# A nanobody against YafY, residue by residue

The starting design was a nanobody (VHH) modelled against the strands of its target and a short neighbouring helix. CDR3 lay along the strands, while CDR2 reached from them to the helix. The target was the DNA-binding transcriptional regulator YafY from Bacillales, or possibly one domain of it.

Target sequence: MLRQLQRYLMENRPVEVIYLDRQGQTSKRRLRLHSVDKGYVKAYCYSRRAYRLFALDRILAIAPVSRHA

Starting design: EVQVVESGGGLVQPGGSLRLSCAASGFPPGVQVGFMAWYRQAPGNQHERVAIISLLGAKVYRDSVKGRFTISRDNAKNTGYLQMNSLKSEDTAVYYCATGDANDDSLREEDYYWGQGTQVTVSS

Residues are numbered sequentially along each chain, without an antibody numbering scheme. In CDR2, Ile52 and Val60 rested on target Leu20, while Ser54, Leu56 and Ala58 gathered around target Asp57 in the helix. Phe35 of CDR1 met target Leu60, and framework Arg49 hydrogen-bonded to the backbone of target Gly24. In CDR3, Ala102 paired its backbone with that of target Ile62, Asn103 hydrogen-bonded to target Gln4, and Asp105 and Leu107 lay against target Ile18.

All structures and shifts in binding described here were computed, and none was checked by experiment. Each round made substitutions in the parent, meaning the best design up to that point, and was judged against it.

## CDR2, between strand and helix

Round 1 combined Q32S/L56F. Binder Gln32 had only grazed target Met1, whereas binder Leu56 sat against the target's own Leu56 and Asp57. By the model, the variant was less likely to bind, and it was dropped. No reliable pose emerged, so this round alone could not assign the loss to either substitution.

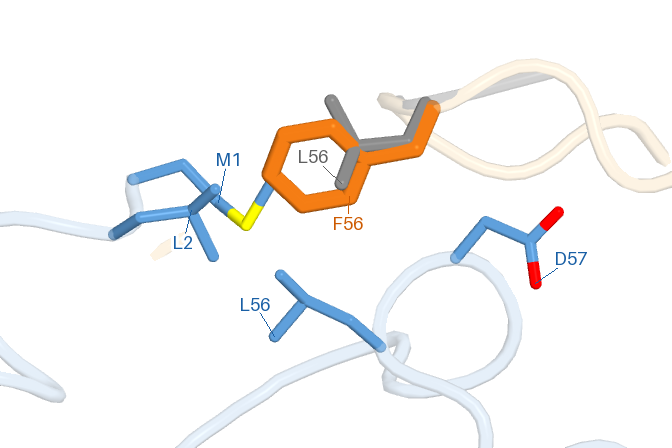
L56F is overlaid on the parent's pose, with the old side chain gray, the new one orange, and target Met1, Leu2, Leu56 and Asp57 blue. Each close-up shows one of several predicted models, with close polar atoms joined by dashes; some don't hold up in repeat predictions, and the text doesn't count them.

Round 2 tried I52F, at a binder isoleucine that rested on target Leu20. The model judged this design less likely to bind and could not place it with confidence. Phenylalanine is also hydrophobic, so the trouble may have been fitting a larger, rigid ring into the isoleucine's space.

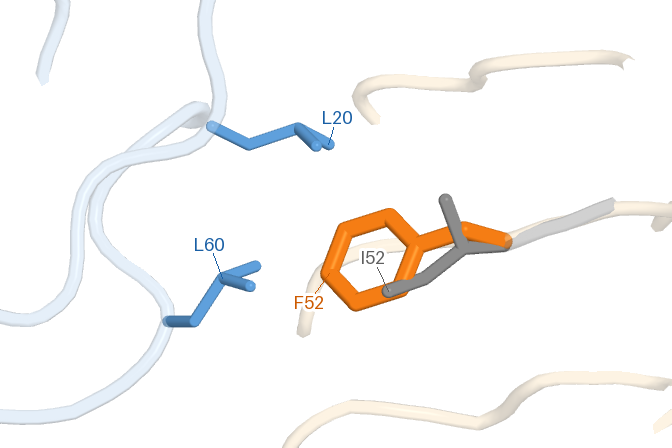
I52F is superimposed on the parent's pose beside target Leu20 and Leu60.

Round 3 made L56F alone, replacing the binder leucine that touched target Leu56 and Asp57. Binding again became less likely in the prediction, with no dependable pose. This substitution was therefore enough to do harm without Q32S, perhaps because a flat ring fitted the helix surface less well than leucine.

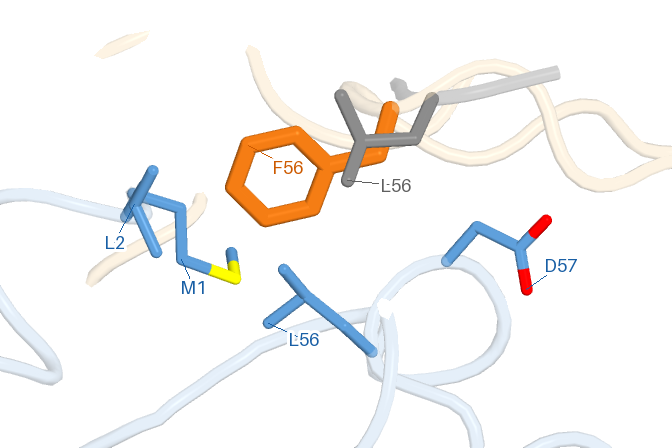
L56F is shown with target Met1, Leu2, Leu56 and Asp57.

## The face of the strands

Round 4 introduced D105I in CDR3. The aspartate had lain against target Ile18, Lys28 and Ala63, with a backbone hydrogen bond to Lys28 and its charge close to target Glu16. The variant was more likely to bind, by the model, and became the parent.

Ile105 lacked that hydrogen bond but kept the packing and extended it to target Glu16, Val17, Ala61 and Ile62. The gain probably had two sources: repulsion between neighbouring carboxylates was removed, and a branched hydrocarbon now covered a largely nonpolar patch.

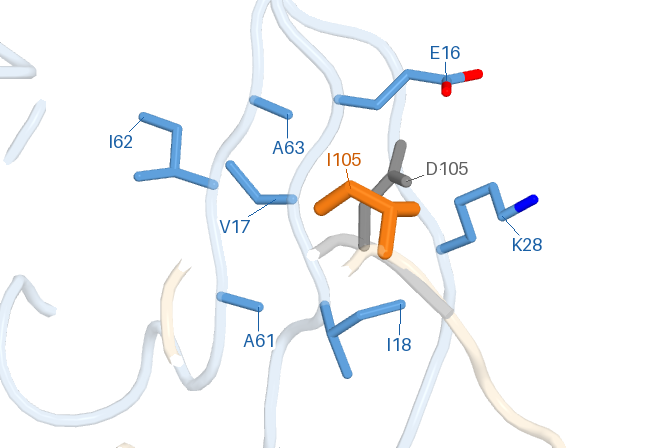
D105I is shown among target Glu16, Val17, Ile18, Lys28, Ala61, Ile62 and Ala63.

In round 5, I52N changed the binder isoleucine lying on target Leu20. This design came out far less likely to bind, and the model found no convincing pose for it. Asparagine is close to isoleucine in size, but burying its amide against a leucine would cost hydrogen bonds to water without replacing them, which plausibly explained the large loss.

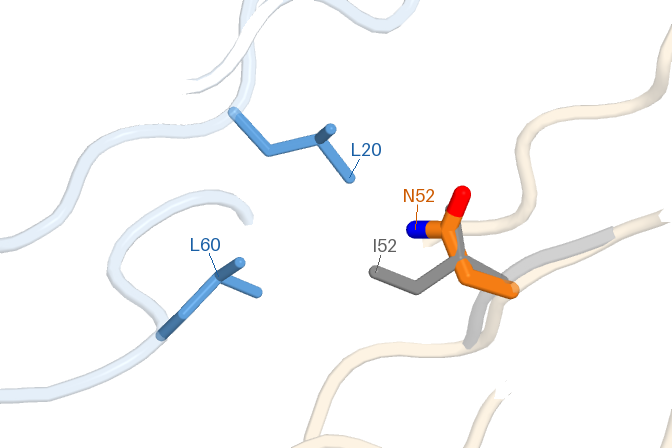
I52N is laid onto the parent's pose near target Leu20 and Leu60.

## Around target Arg58 and Leu60

Round 6 tested K59T, where the binder lysine only brushed target Arg58. The model rated the variant about as likely to bind as the parent, which was retained. Threonine made the same marginal contact, suggesting that neither the length nor the charge of lysine mattered much.

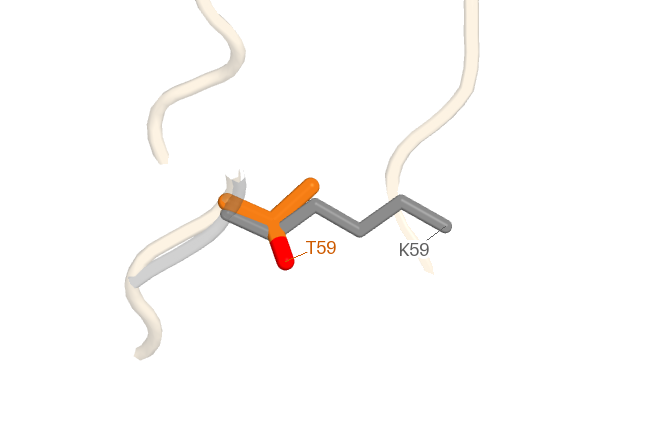
K59T is shown with no target residue near enough to draw.

Round 7 took the same lysine, at the fringe of target Arg58, and removed its side chain with K59G. The result was less likely to bind, by the model. Glycine held no consistent contact, and neighbouring binder Ala58 lost its packing against target Arg58. Since threonine had been tolerated, glycine's extra backbone freedom may have loosened this end of CDR2.

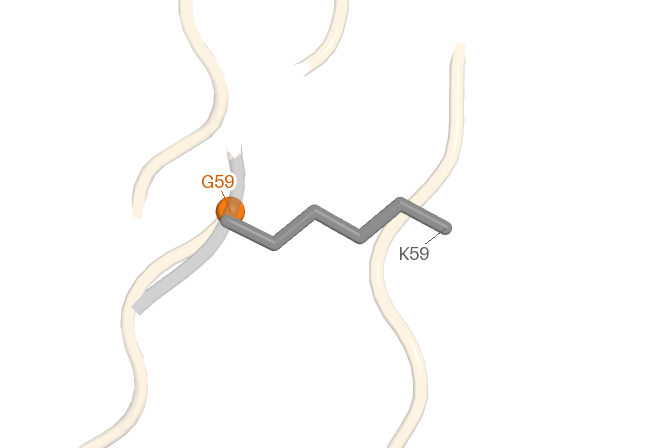
K59G is shown without target residues, as none lay close enough.

Round 8 put I52P at the binder's contact with target Leu20. The prediction made this variant less likely to bind, although proline still packed against that leucine. The contacts did not explain the loss, but proline is shorter, restricts the backbone and lacks an amide hydrogen. Together, the variants at this position suggested a need for both the nonpolar character and the shape of isoleucine.

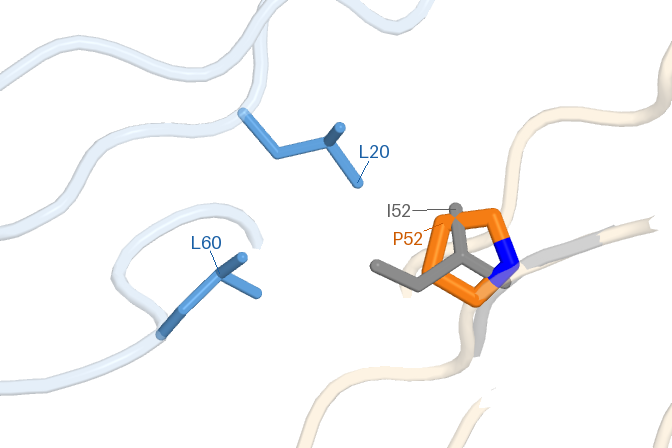
I52P is shown next to target Leu20 and Leu60.

Round 9 made A58Q, at a binder alanine nestled against target Asp57 and Arg58. Binding became far less likely in the model, and no trustworthy pose remained to inspect. An alanine in contact implies a close approach of the two chains, so there may have been no room for glutamine.

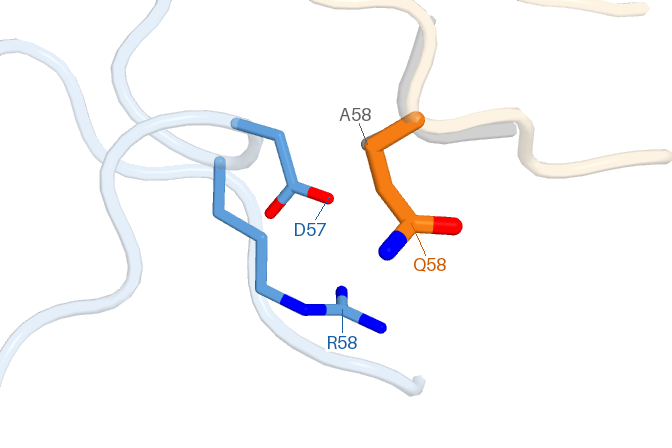
A58Q is shown beside target Asp57 and Arg58.

Round 10 paired F35Y/K59E. Binder Phe35 had leaned on target Leu60, and binder Lys59 had skimmed target Arg58. The pair left the design less likely to bind, by the model, although both new residues kept those contacts. An awkwardly buried hydroxyl or an added negative charge could have been responsible, but neither was tested alone.

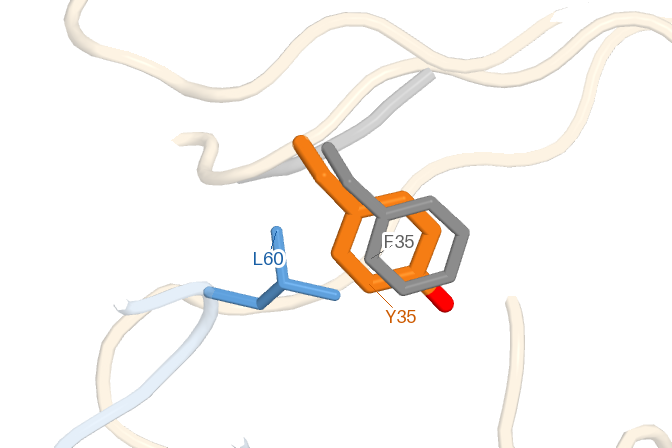
F35Y is shown against target Leu60.

## CDR3 along the strands

Round 11 tried I105R. The binder isoleucine had covered target Glu16 to Ile18, Lys28, and Ala61 to Ala63. The model found the arginine variant less likely to bind, so isoleucine stayed.

Arg105 formed a salt bridge with target Glu16, a backbone hydrogen bond to target Lys28 and a hydrogen bond to the backbone of target Pro64. Its packing, however, shrank to target Glu16, Ile18 and Ala63. With isoleucine ahead of both an acid and a base, nonpolar coverage appeared to matter more here than charge pairing.

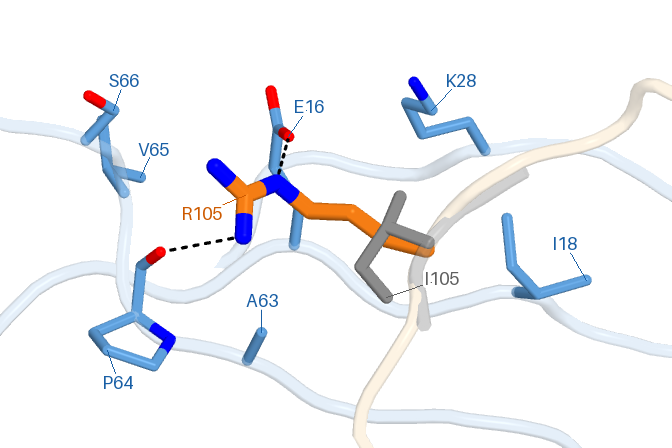
I105R is shown with target Glu16, Ile18, Lys28, Ala63, Pro64, Val65 and Ser66.

Round 12 made D104S, at a binder aspartate that scarcely reached target Ala61. This design was far more likely to bind, by the model, and was carried forward as the parent. Serine touched Ala61 just as lightly, so direct contacts did not account for the gain. Shedding a charge near the interface may have lowered the cost of displacing water, or let the acidic loop settle more easily.

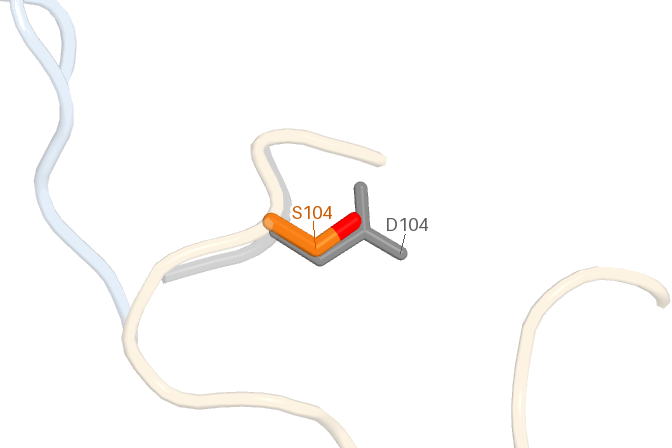
D104S is shown with no target residue within drawing distance.

## The target's N-terminus and the rim of the interface

In round 13, Q32E altered the CDR1 glutamine that lightly touched target Met1 and Gln4. The predicted likelihood of binding was essentially unchanged, and the substitution was not kept. Glu32 hydrogen-bonded to the backbone of target Met1, binder Leu55 gained packing on Met1, and binder Asn103 bonded to the backbone of target Ile62. The cost of partly burying a charge may have offset these additions.

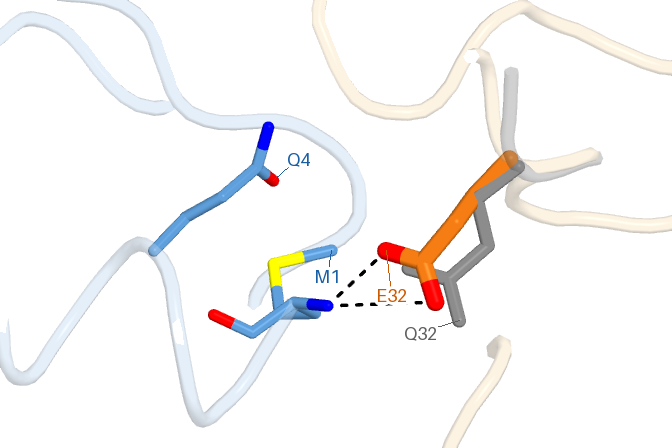
Q32E is shown near target Met1 and Gln4.

Round 14 combined Q32M/L56F, replacing the binder glutamine at the edge of target Met1 and Gln4 and the binder leucine on target Leu56 and Asp57. The variant was computed to be less likely to bind. Met32 only grazed target Met1, while Phe56 lay on target Met1 and Asp57 and no longer met target Leu56. Losing that leucine pairing was a plausible cause, consistent with round 3, though the effect of Q32M was not isolated.

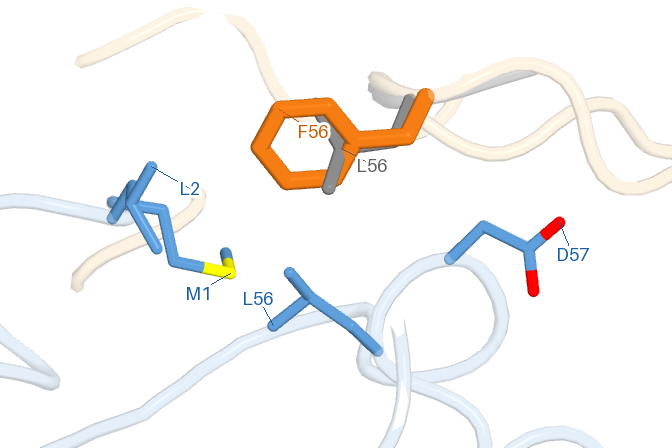
L56F is shown alongside target Met1, Leu2, Leu56 and Asp57.

Round 15 brought together K59T/D101G. Both binder residues were peripheral, with Lys59 brushing target Arg58 and Asp101 brushing target Ala61. The model rated the pair more likely to bind, and both substitutions entered the parent.

The new residues remained just as peripheral. Elsewhere, binder Leu55 gained contact with target Met1, and binder Asn103 lost its hydrogen bond to target Gln4. K59T had been neutral on an earlier parent, which pointed tentatively to D101G, perhaps through reduced charge or a more accommodating backbone, but that substitution was never made alone.

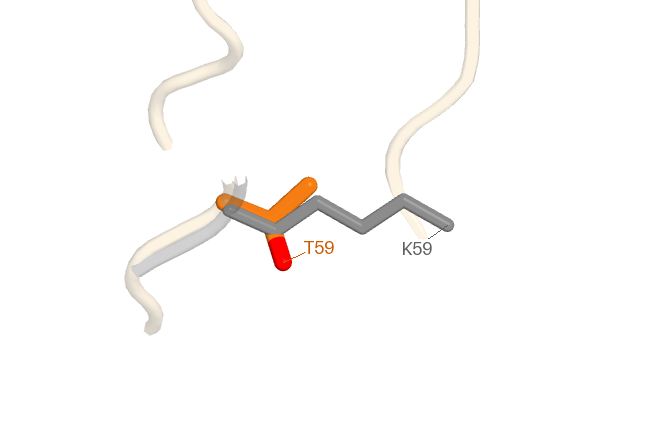
K59T is shown on its own, with no target residue close enough to include.

Round 16 tested A102K/L107R. Binder Ala102 had shared a backbone hydrogen bond with target Ile62, and binder Leu107 had spanned target Ile18, Thr26, Ser27 and Lys28. By the model, this variant was far less likely to bind, and the parent stood.

Lys102 kept the backbone pairing, packed against target Met1 and hydrogen-bonded to target Gln4. Arg107 bonded to the backbone of target Thr26 but lost target Lys28, while binder Gln32 and Leu55 lost their respective hydrogen bond and packing with Met1. Lysine may have displaced them, or arginine may have suited target Ile18 poorly; the two effects could not be separated.

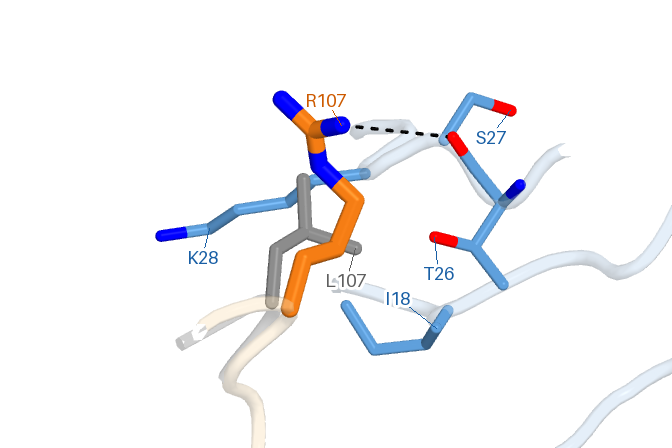
L107R is shown over target Ile18, Thr26, Ser27 and Lys28.

## The interface as a whole

The best design came from round 15 and carried K59T/D101G/D104S/D105I. It was far more likely to bind than the start, by the model, and its interface was predicted with confidence.

Final design: EVQVVESGGGLVQPGGSLRLSCAASGFPPGVQVGFMAWYRQAPGNQHERVAIISLLGATVYRDSVKGRFTISRDNAKNTGYLQMNSLKSEDTAVYYCATGGANSISLREEDYYWGQGTQVTVSS

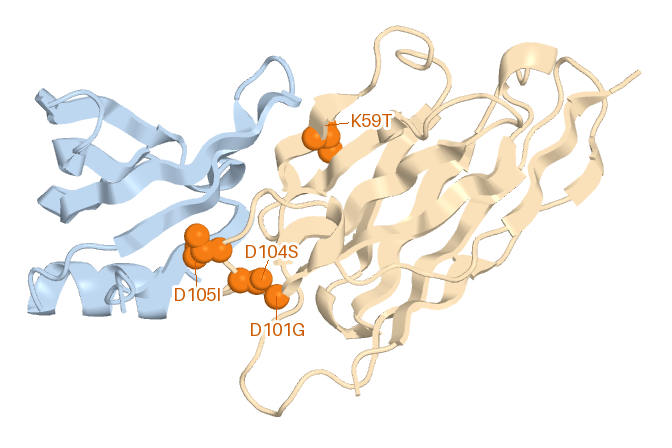
The final complex is shown with the target pale blue, the binder pale orange and the side chains that differ from the start as orange spheres.

The predictions favored aliphatic side chains on the target's nonpolar patches: binder Ile105 across the strands around target Ile18 and Ala63, Ile52 on target Leu20, and Leu56 against the helix, with a small Ala58 beside it. Binder Phe35 and Leu107 supplied further packing, though each was varied only in a pair. Hydrogen bonds from binder Gln32, Arg49, Ser54 and Ala102 to the target backbone completed the modelled grip.

The model also preferred a less acidic CDR3, most clearly with serine at binder position 104. It disfavored aromatic rings at binder positions 52 and 56, asparagine or proline at 52, glutamine's bulk at 58, glycine at 59, either charge at 105, and basic residues at 102 and 107 together. On this surface, well-fitted nonpolar packing was a better guide to predicted binding than added hydrogen bonds or salt bridges.